A proline, flanked by a tyrosine and two lysines in a surface loop, is the landmark of this site on a probable nicotinate-nucleotide adenylyltransferase from Bacillota. The binder is a helical miniprotein of 63 residues. All structures and changes in binding described here are computed, not measured.

Target sequence: MIVIFGGSFNPPTIAHYQIANHILKQIDCDKFYFLPVGDRYPKKGLISSVHRVAMLKLVCEHLTNTFVSTIEVEAKKVLTTFETLTLVKSQYPNEEIAFVIGADNLEDLPNWVQYEQLIQNYKLIVFRRDDIDVDEIIHRQFKTFEHQFILLDSFEKMNVSSTEYRENLDRSDLVLNCVDQYVQQHQLYGRGE

Starting binder: QNFSVYNDELERIIEDLRDRIKAGEPAQKAIQELASAHAEGEDREELIRALAAPVEHGFGKDR

Backbone model:
Amino acid sequence: MIVIFGGSFNPPTIAHYQIANHILKQIDCDKFYFLPVGDRYPKKGLISSVHRVAMLKLVCEHLTNTFVSTIEVEAKKVLTTFETLTLVKSQYPNEEIAFVIGADNLEDLPNWVQYEQLIQNYKLIVFRRDDIDVDEIIHRQFKTFEHQFILLDSFEKMNVSSTEYRENLDRSDLVLNCVDQYVQQHQLYGRGE
Amino acid sequence: QNFSVYNDELERIIEDLRDRIKAGEPAQKAIQELASAHAEGEDREELIRALAAPVEHGFGKDR
């Protein structure tokens, strides 16, 4: 199984690391990919993919079978998730492809481009949460595709965001030590000298 | 217009899209209407892609 974890990673946080680590312990992954958005992705304050990829490679050093995919970084246009996963499948035609989705994104999944083709062709990894009945939502809203979901048990995760790190100069605790050092060395996000 | 680069105009269009979706408008319909209102040709295609991306990432949520 090839597992894809998409995001901005601006920067990668302890929450991203914990999600990846927890998936690697519960799923037999041949390869796990962090898949950062490209530089054309429409997000305020998105730093260069050169730095975001470099920071993700530092995170991968703390994980097993974990890599960085540059499919969206190298694309000449903003890709939809379905287009990205189609390219991943072309690289791994004999592998099952799974994509990580947040429990809070389940209600919005029907709004994604080519959502039915996406859910028919690719597995979705979702963590159970105490505050969201993931099993009920999937059974009610996605019942013909229920078998496409891989439900993982909840875990204690630091509830932190990349935005919180970027906006609070004293919160070096929200990222791995190696990421914070990289940020300071390159004077990213108003840090370092 | 260059919708491959984040700017104040693109930000306002993305906010309008978010508001329409919250009001119950179908997302793909809202994307097509906003793209046609603000761009033509290849610029419209770029804007469609730029508007679809936030829908898939929860309008900037880090989750």

Each step is compared with the parent sequence, the best design up to that point. Substituted residues are the binder's, and the partners they touch are the target's.

## Step 1: Ala37Arg

Ala37, in the second helix, makes no steady target contact. Ala37Arg is expected to leave affinity intact. The arginine finds no partner either, and the parent stands.

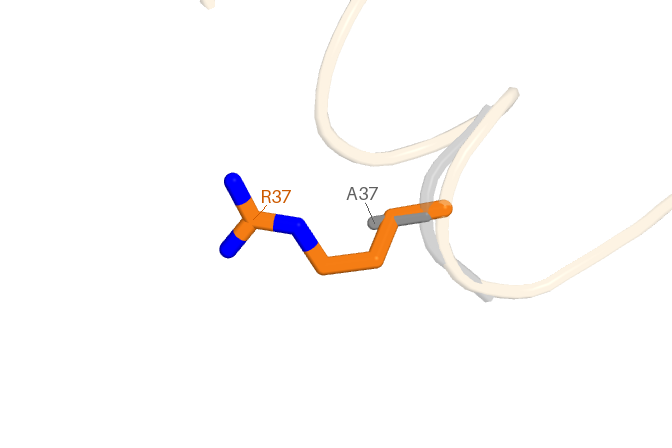
Ala37Arg, with the old side chain gray and the new one orange; target residues, blue in close-ups, are too distant to appear. Each close-up shows one of several predicted models, with close polar atoms joined by dashes; the text goes by what most predictions agree on, which may be fewer bonds.

## Step 2: Asp16Glu, Ala50Leu, Ala52His

Asp16, in the first helix, has no steady partner, while in the third Ala50 grazes Pro42 and Ala52 grazes Val113. Together, the three substitutions improve predicted binding and are carried forward. Glu16 remains free, but Leu50 packs against Pro42 and His52 against Val113. Larger side chains may fill gaps beside these nonpolar residues, though the credit cannot be divided here.

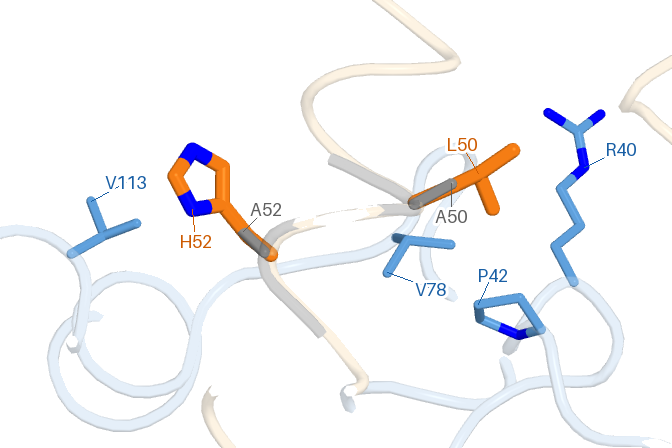
Ala50Leu and Ala52His with target Arg40, Pro42, Val78 and Val113.

## Step 3: Ile21Val, Lys29Val, Ala37Arg

Ile21, in the first helix, brushes Asn111; Lys29 and Ala37, in the second, lack steady contacts. Relative to the parent, modelled binding improves, and all three substitutions are kept. Their own contacts scarcely change, but the backbone of binder Ala27 gains a hydrogen bond to target Asn111, while binder Glu46 loses its salt bridge to target Arg40. The benefit may be indirect, and Ala37Arg alone gave none earlier.

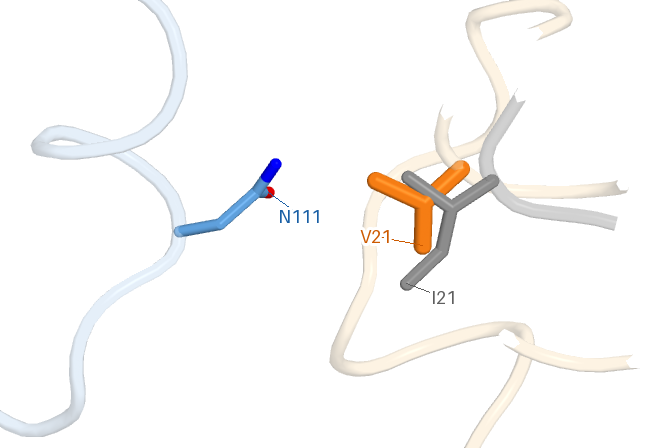
Ile21Val beside target Asn111.

## Step 4: Ile14Leu, His52Trp, Glu56Tyr

Ile14, in the first helix, rests on Pro42, and His52 on Val113. Glu56, in the third helix, lies against Trp112 and hydrogen-bonds to Thr81 and the backbones of Thr81 and Val113. With these substitutions in place, predicted binding is far weaker, and the parent is retained. No reliable arrangement of the complex emerges. Tyrosine probably cannot reproduce the carboxylate's hydrogen bonds, but either companion could contribute.

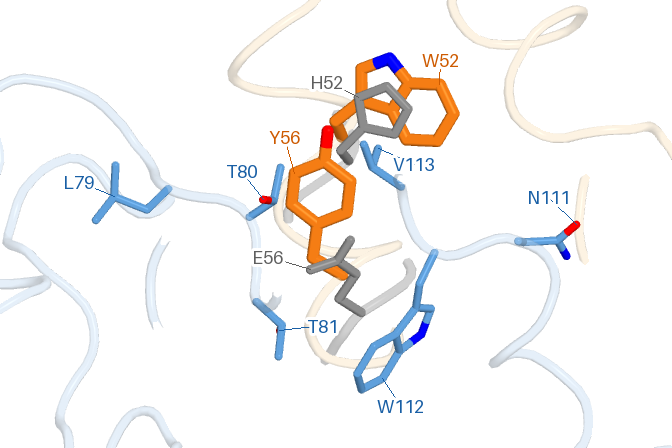
Glu56Tyr and His52Trp near target Thr81, Asn111, Trp112 and Val113.

## Step 5: Ser36Asp

Ser36, in the second helix, has no lasting contact with the target. Ser36Asp is expected to leave affinity about the same and is not adopted. The added charge likewise lies outside the interface.

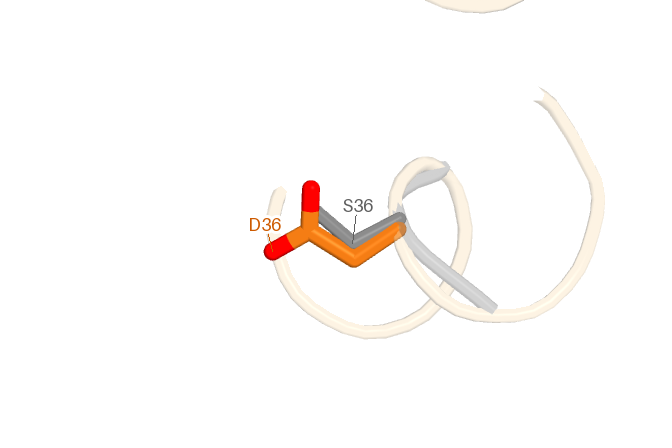
Ser36Asp, with no target residue near enough to draw.

## Step 6: Ala53Leu, Val55Ile, Asp62Asn

In the third helix, Ala53 packs against Tyr41 and Val55 against Asn111. Asp62, in the tail, forms a salt bridge with Lys43, touches Ser161 and hydrogen-bonds to the Thr163 backbone. The combination greatly worsens predicted binding and is discarded. Leu53 additionally reaches Pro42 and Val78, and Ile55 keeps Asn111, but Asn62 only skims Asp104, Asn105 and Arg129. Removing the charge plausibly releases the tail, although crowding at position 53 may also matter.

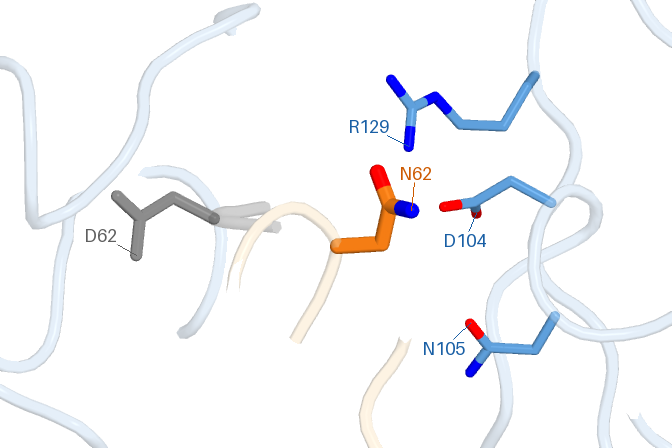
Asp62Asn near target Asp104, Asn105 and Arg129, with the old binder superposed on the new pose.

## Step 7: Glu11Thr, Glu56Gln, Asp62Ser

Glu11, in the first helix, grazes Lys44, while Glu56 and Asp62 hold their polar contacts around Thr81 and Lys43. Modelled binding deteriorates sharply with these substitutions, so the parent stays. The binder cannot be placed with confidence. Three carboxylates disappear at once, and the two with established hydrogen bonds are the likelier losses.

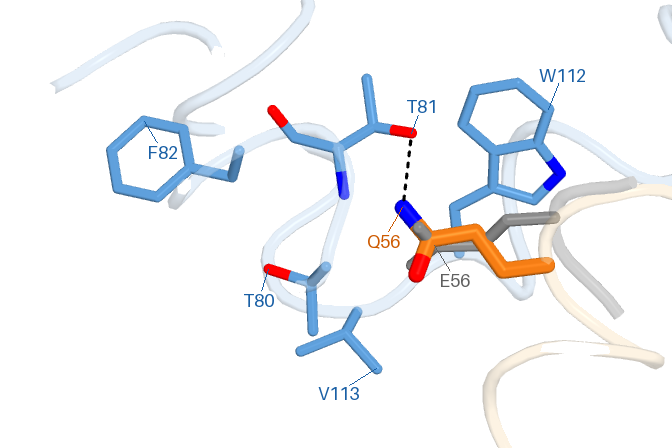
Glu56Gln among target Thr80, Thr81, Phe82, Trp112 and Val113.

## Step 8: Pro54Ala

Pro54, within the third helix, packs against Pro42. With alanine in its place, predicted binding is stronger, and this variant becomes the parent. Ala54 merely brushes Tyr41, but binder His57 now meets target Val37 and binder Glu46 regains target Arg40, while Val55 loosens from the target. Proline lacks the amide hydrogen that helical bonding requires, so its removal may let the helix settle better.

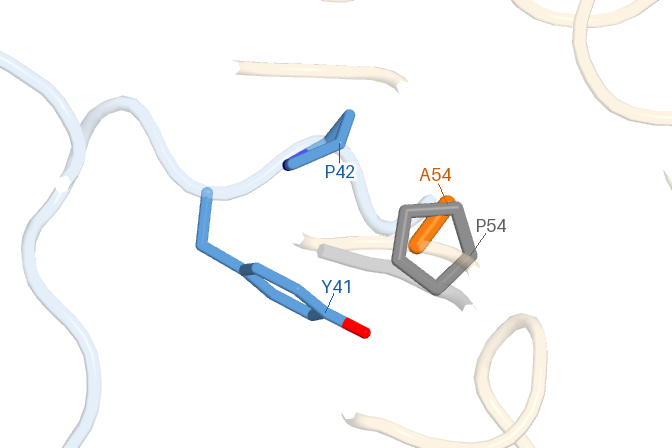
Pro54Ala beside target Tyr41 and Pro42.

## Step 9: Leu10Ala

Leu10, in the first helix, also lies against Pro42. Leu10Ala is expected to lower affinity and is rejected. Alanine makes no steady contact, presumably being too short to cover the proline ring, and the salt bridge from binder Lys22 to target Asp108 also disappears.

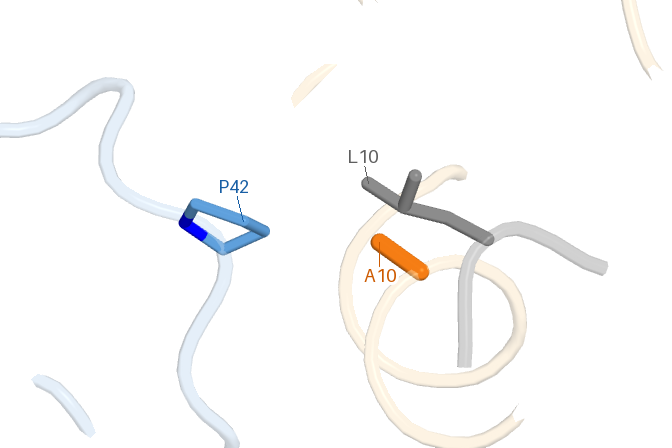
Leu10Ala beside target Pro42.

## Step 10: Arg49Gln, Ala53Tyr, Val55Thr

Arg49, in the third helix, pairs with Glu83, hydrogen-bonds to the Val78 backbone and packs against the like-charged Lys77. Ala53 meets Tyr41, and Val55 grazes Asn111 and Trp112. Taken together, the substitutions worsen predicted binding and are dropped. Tyr53 packs more widely and hydrogen-bonds to Glu72 and the Gly38 backbone, and Thr55 rests on Asn111, but Gln49 only brushes Val78. The added contacts perhaps fail to repay the loss of arginine's charge and reach.

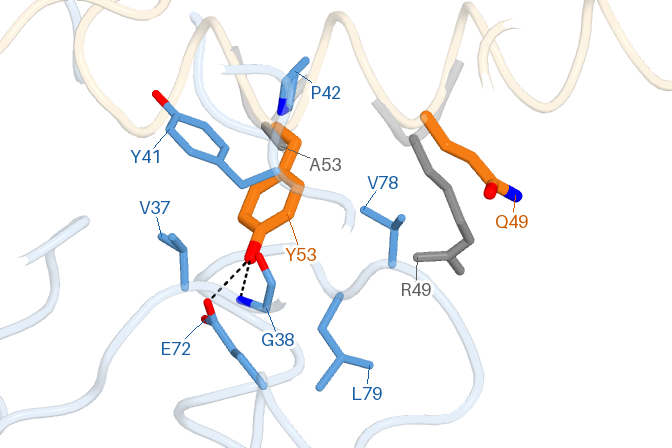
Ala53Tyr and Arg49Gln near target Gly38, Tyr41, Pro42, Glu72 and Val78.

## Step 11: Arg49Leu, Leu50Glu, Asp62Arg

Arg49 bridges to Glu83, Leu50 covers Pro42 and Val78, and Asp62 links Lys43 with the Ser161–Thr163 segment. Against the parent, modelled binding falls steeply, and none of the substitutions is kept. Leu49 retains only Lys77, Glu50 only Pro42, and Arg62 turns to Asp108. That new salt bridge apparently cannot replace two lost polar networks, and a carboxylate may suit the nonpolar patch poorly.

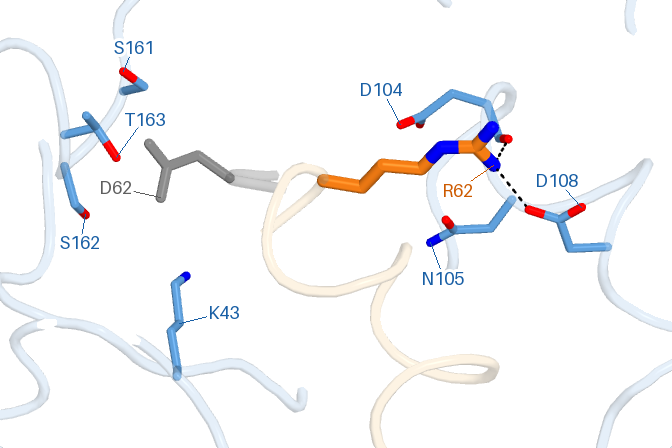
Asp62Arg with target Lys43, Asp104, Asp108, Ser161, Ser162 and Thr163.

## Step 12: Glu11Asn, Ala53Ser, Asp62Ile

Glu11 lightly touches Lys44, Ala53 sits against Tyr41, and Asp62 holds Lys43 and Thr163. With all three replaced, predicted binding is much weaker, leaving the parent unchanged. The model yields no trustworthy pose. Isoleucine offers neither charge nor side-chain hydrogen bonds, which makes position 62 a plausible but unproven cause.

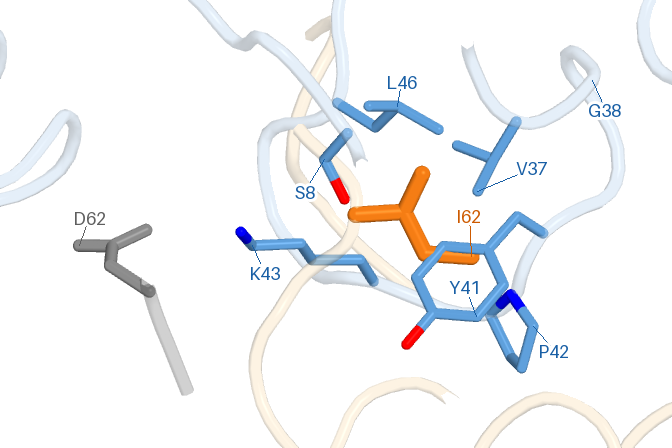
Asp62Ile near target Tyr41, Pro42 and Lys43, with the variant superposed on the earlier design's pose.

## Step 13: Ala27Val, Leu50Ile, Glu56Pro

Ala27 packs against Asn111 and bonds to it through the backbone, Leu50 spans Pro42 and Val78, and Glu56 engages Thr81, Trp112 and Val113. These substitutions are expected to lower affinity greatly and are set aside. Val27 loses the hydrogen bond and Ile50 loses Val78. Pro56 still touches Trp112 and makes a backbone bond to Asn105, but forfeits the glutamate's hydrogen bonds and may distort the helix.

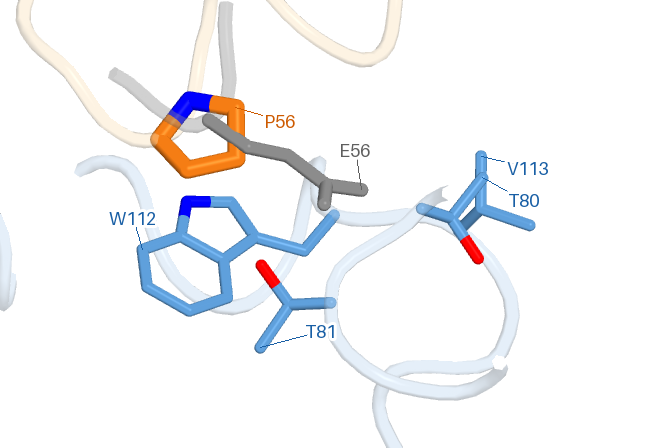
Glu56Pro with target Thr80, Thr81, Trp112 and Val113.

## Step 14: Arg63Asn

The terminal Arg63 hydrogen-bonds to the backbone of Val100. Replacing it with asparagine tends to leave predicted binding alone, and the parent is kept. Asn63 bonds to the Gly6 backbone instead, suggesting that one polar contact can stand in for another here.

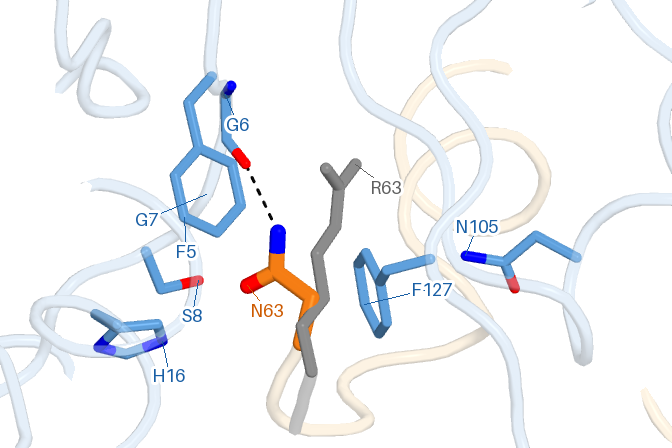
Arg63Asn near target Phe5, Gly6, His16, Asn105 and Phe127.

## Step 15: Ala27Leu

Ala27, in the second helix, sits close against Asn111. Modelled binding deteriorates with leucine, which is not retained. Like valine earlier, Leu27 preserves the packing but loses the backbone hydrogen bond, and binder Lys22 again parts from target Asp108. The extra bulk probably holds the binder away.

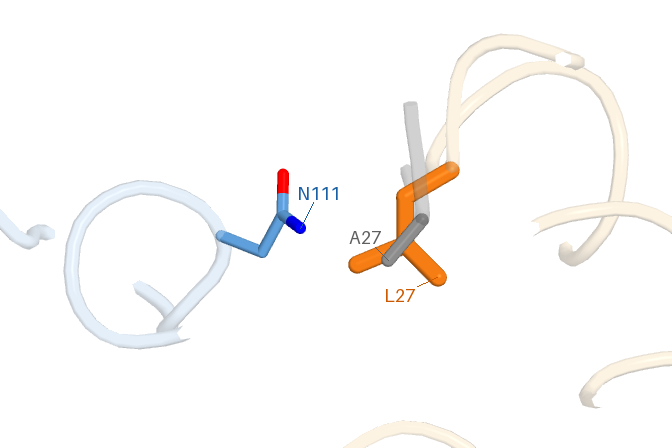
Ala27Leu beside target Asn111.

## Step 16: Leu50Ala

Leu50 packs against Pro42 and Val78. With alanine restored, predicted binding is about the same, and the parent stands. Ala50 still meets Pro42, while binder Arg49 takes up packing on target Val78. The gain in step 2 may therefore owe more to His52 or Glu16, although the surrounding sequence has since changed.

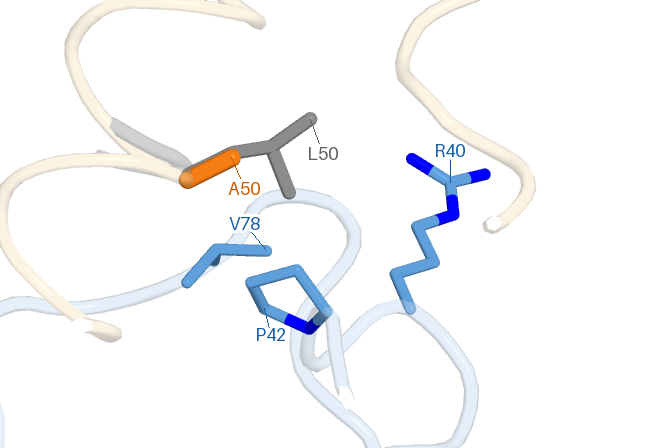
Leu50Ala with target Arg40, Pro42 and Val78.

## What the target asks of a binder

The best design is that of step 8, carrying Asp16Glu, Ile21Val, Lys29Val, Ala37Arg, Ala50Leu, Ala52His and Pro54Ala. Its interface is modelled with confidence, and its predicted binding far exceeds that of the starting design.

Final binder: QNFSVYNDELERIIEELRDRVKAGEPAQVAIQELASRHAEGEDREELIRLLHAAVEHGFGKDR

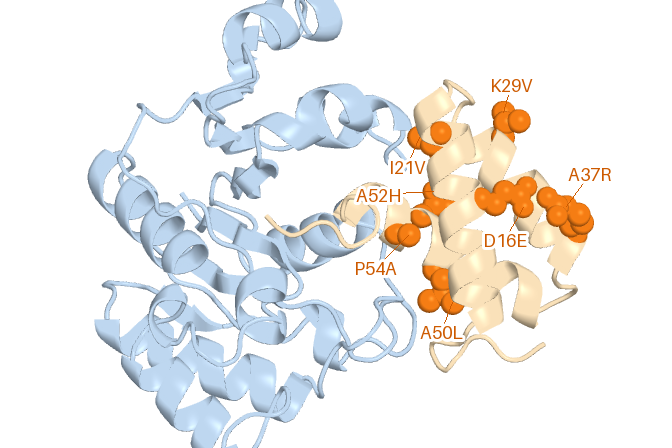
The final complex, with the target pale blue, the binder pale orange and side chains that differ from the start as orange spheres.

The predictions favor nonpolar cover for target Pro42, supplied by binder Tyr6, Leu10 and Ile14, with leucine preferred to alanine at position 10. They favor a small residue at position 27, beside target Asn111, and alanine over proline at 54. Binder His52 against target Val113 is worth keeping, though its contribution is never isolated.

They also favor three charged anchors: binder Arg49 for target Glu83 and the Val78 backbone, Glu56 for target Thr81 and Val113, and Asp62 for target Lys43 and Thr163. Every variant replacing one fares worse, but each carries other substitutions too, so their individual importance is inferred.

Binder positions 36, 37, 50 and 63 tolerate the single substitutions tried. The changes to avoid, on these predictions, are enlarging position 27, shortening Leu10, placing proline within the third helix, and trading the charged anchors for extra packing.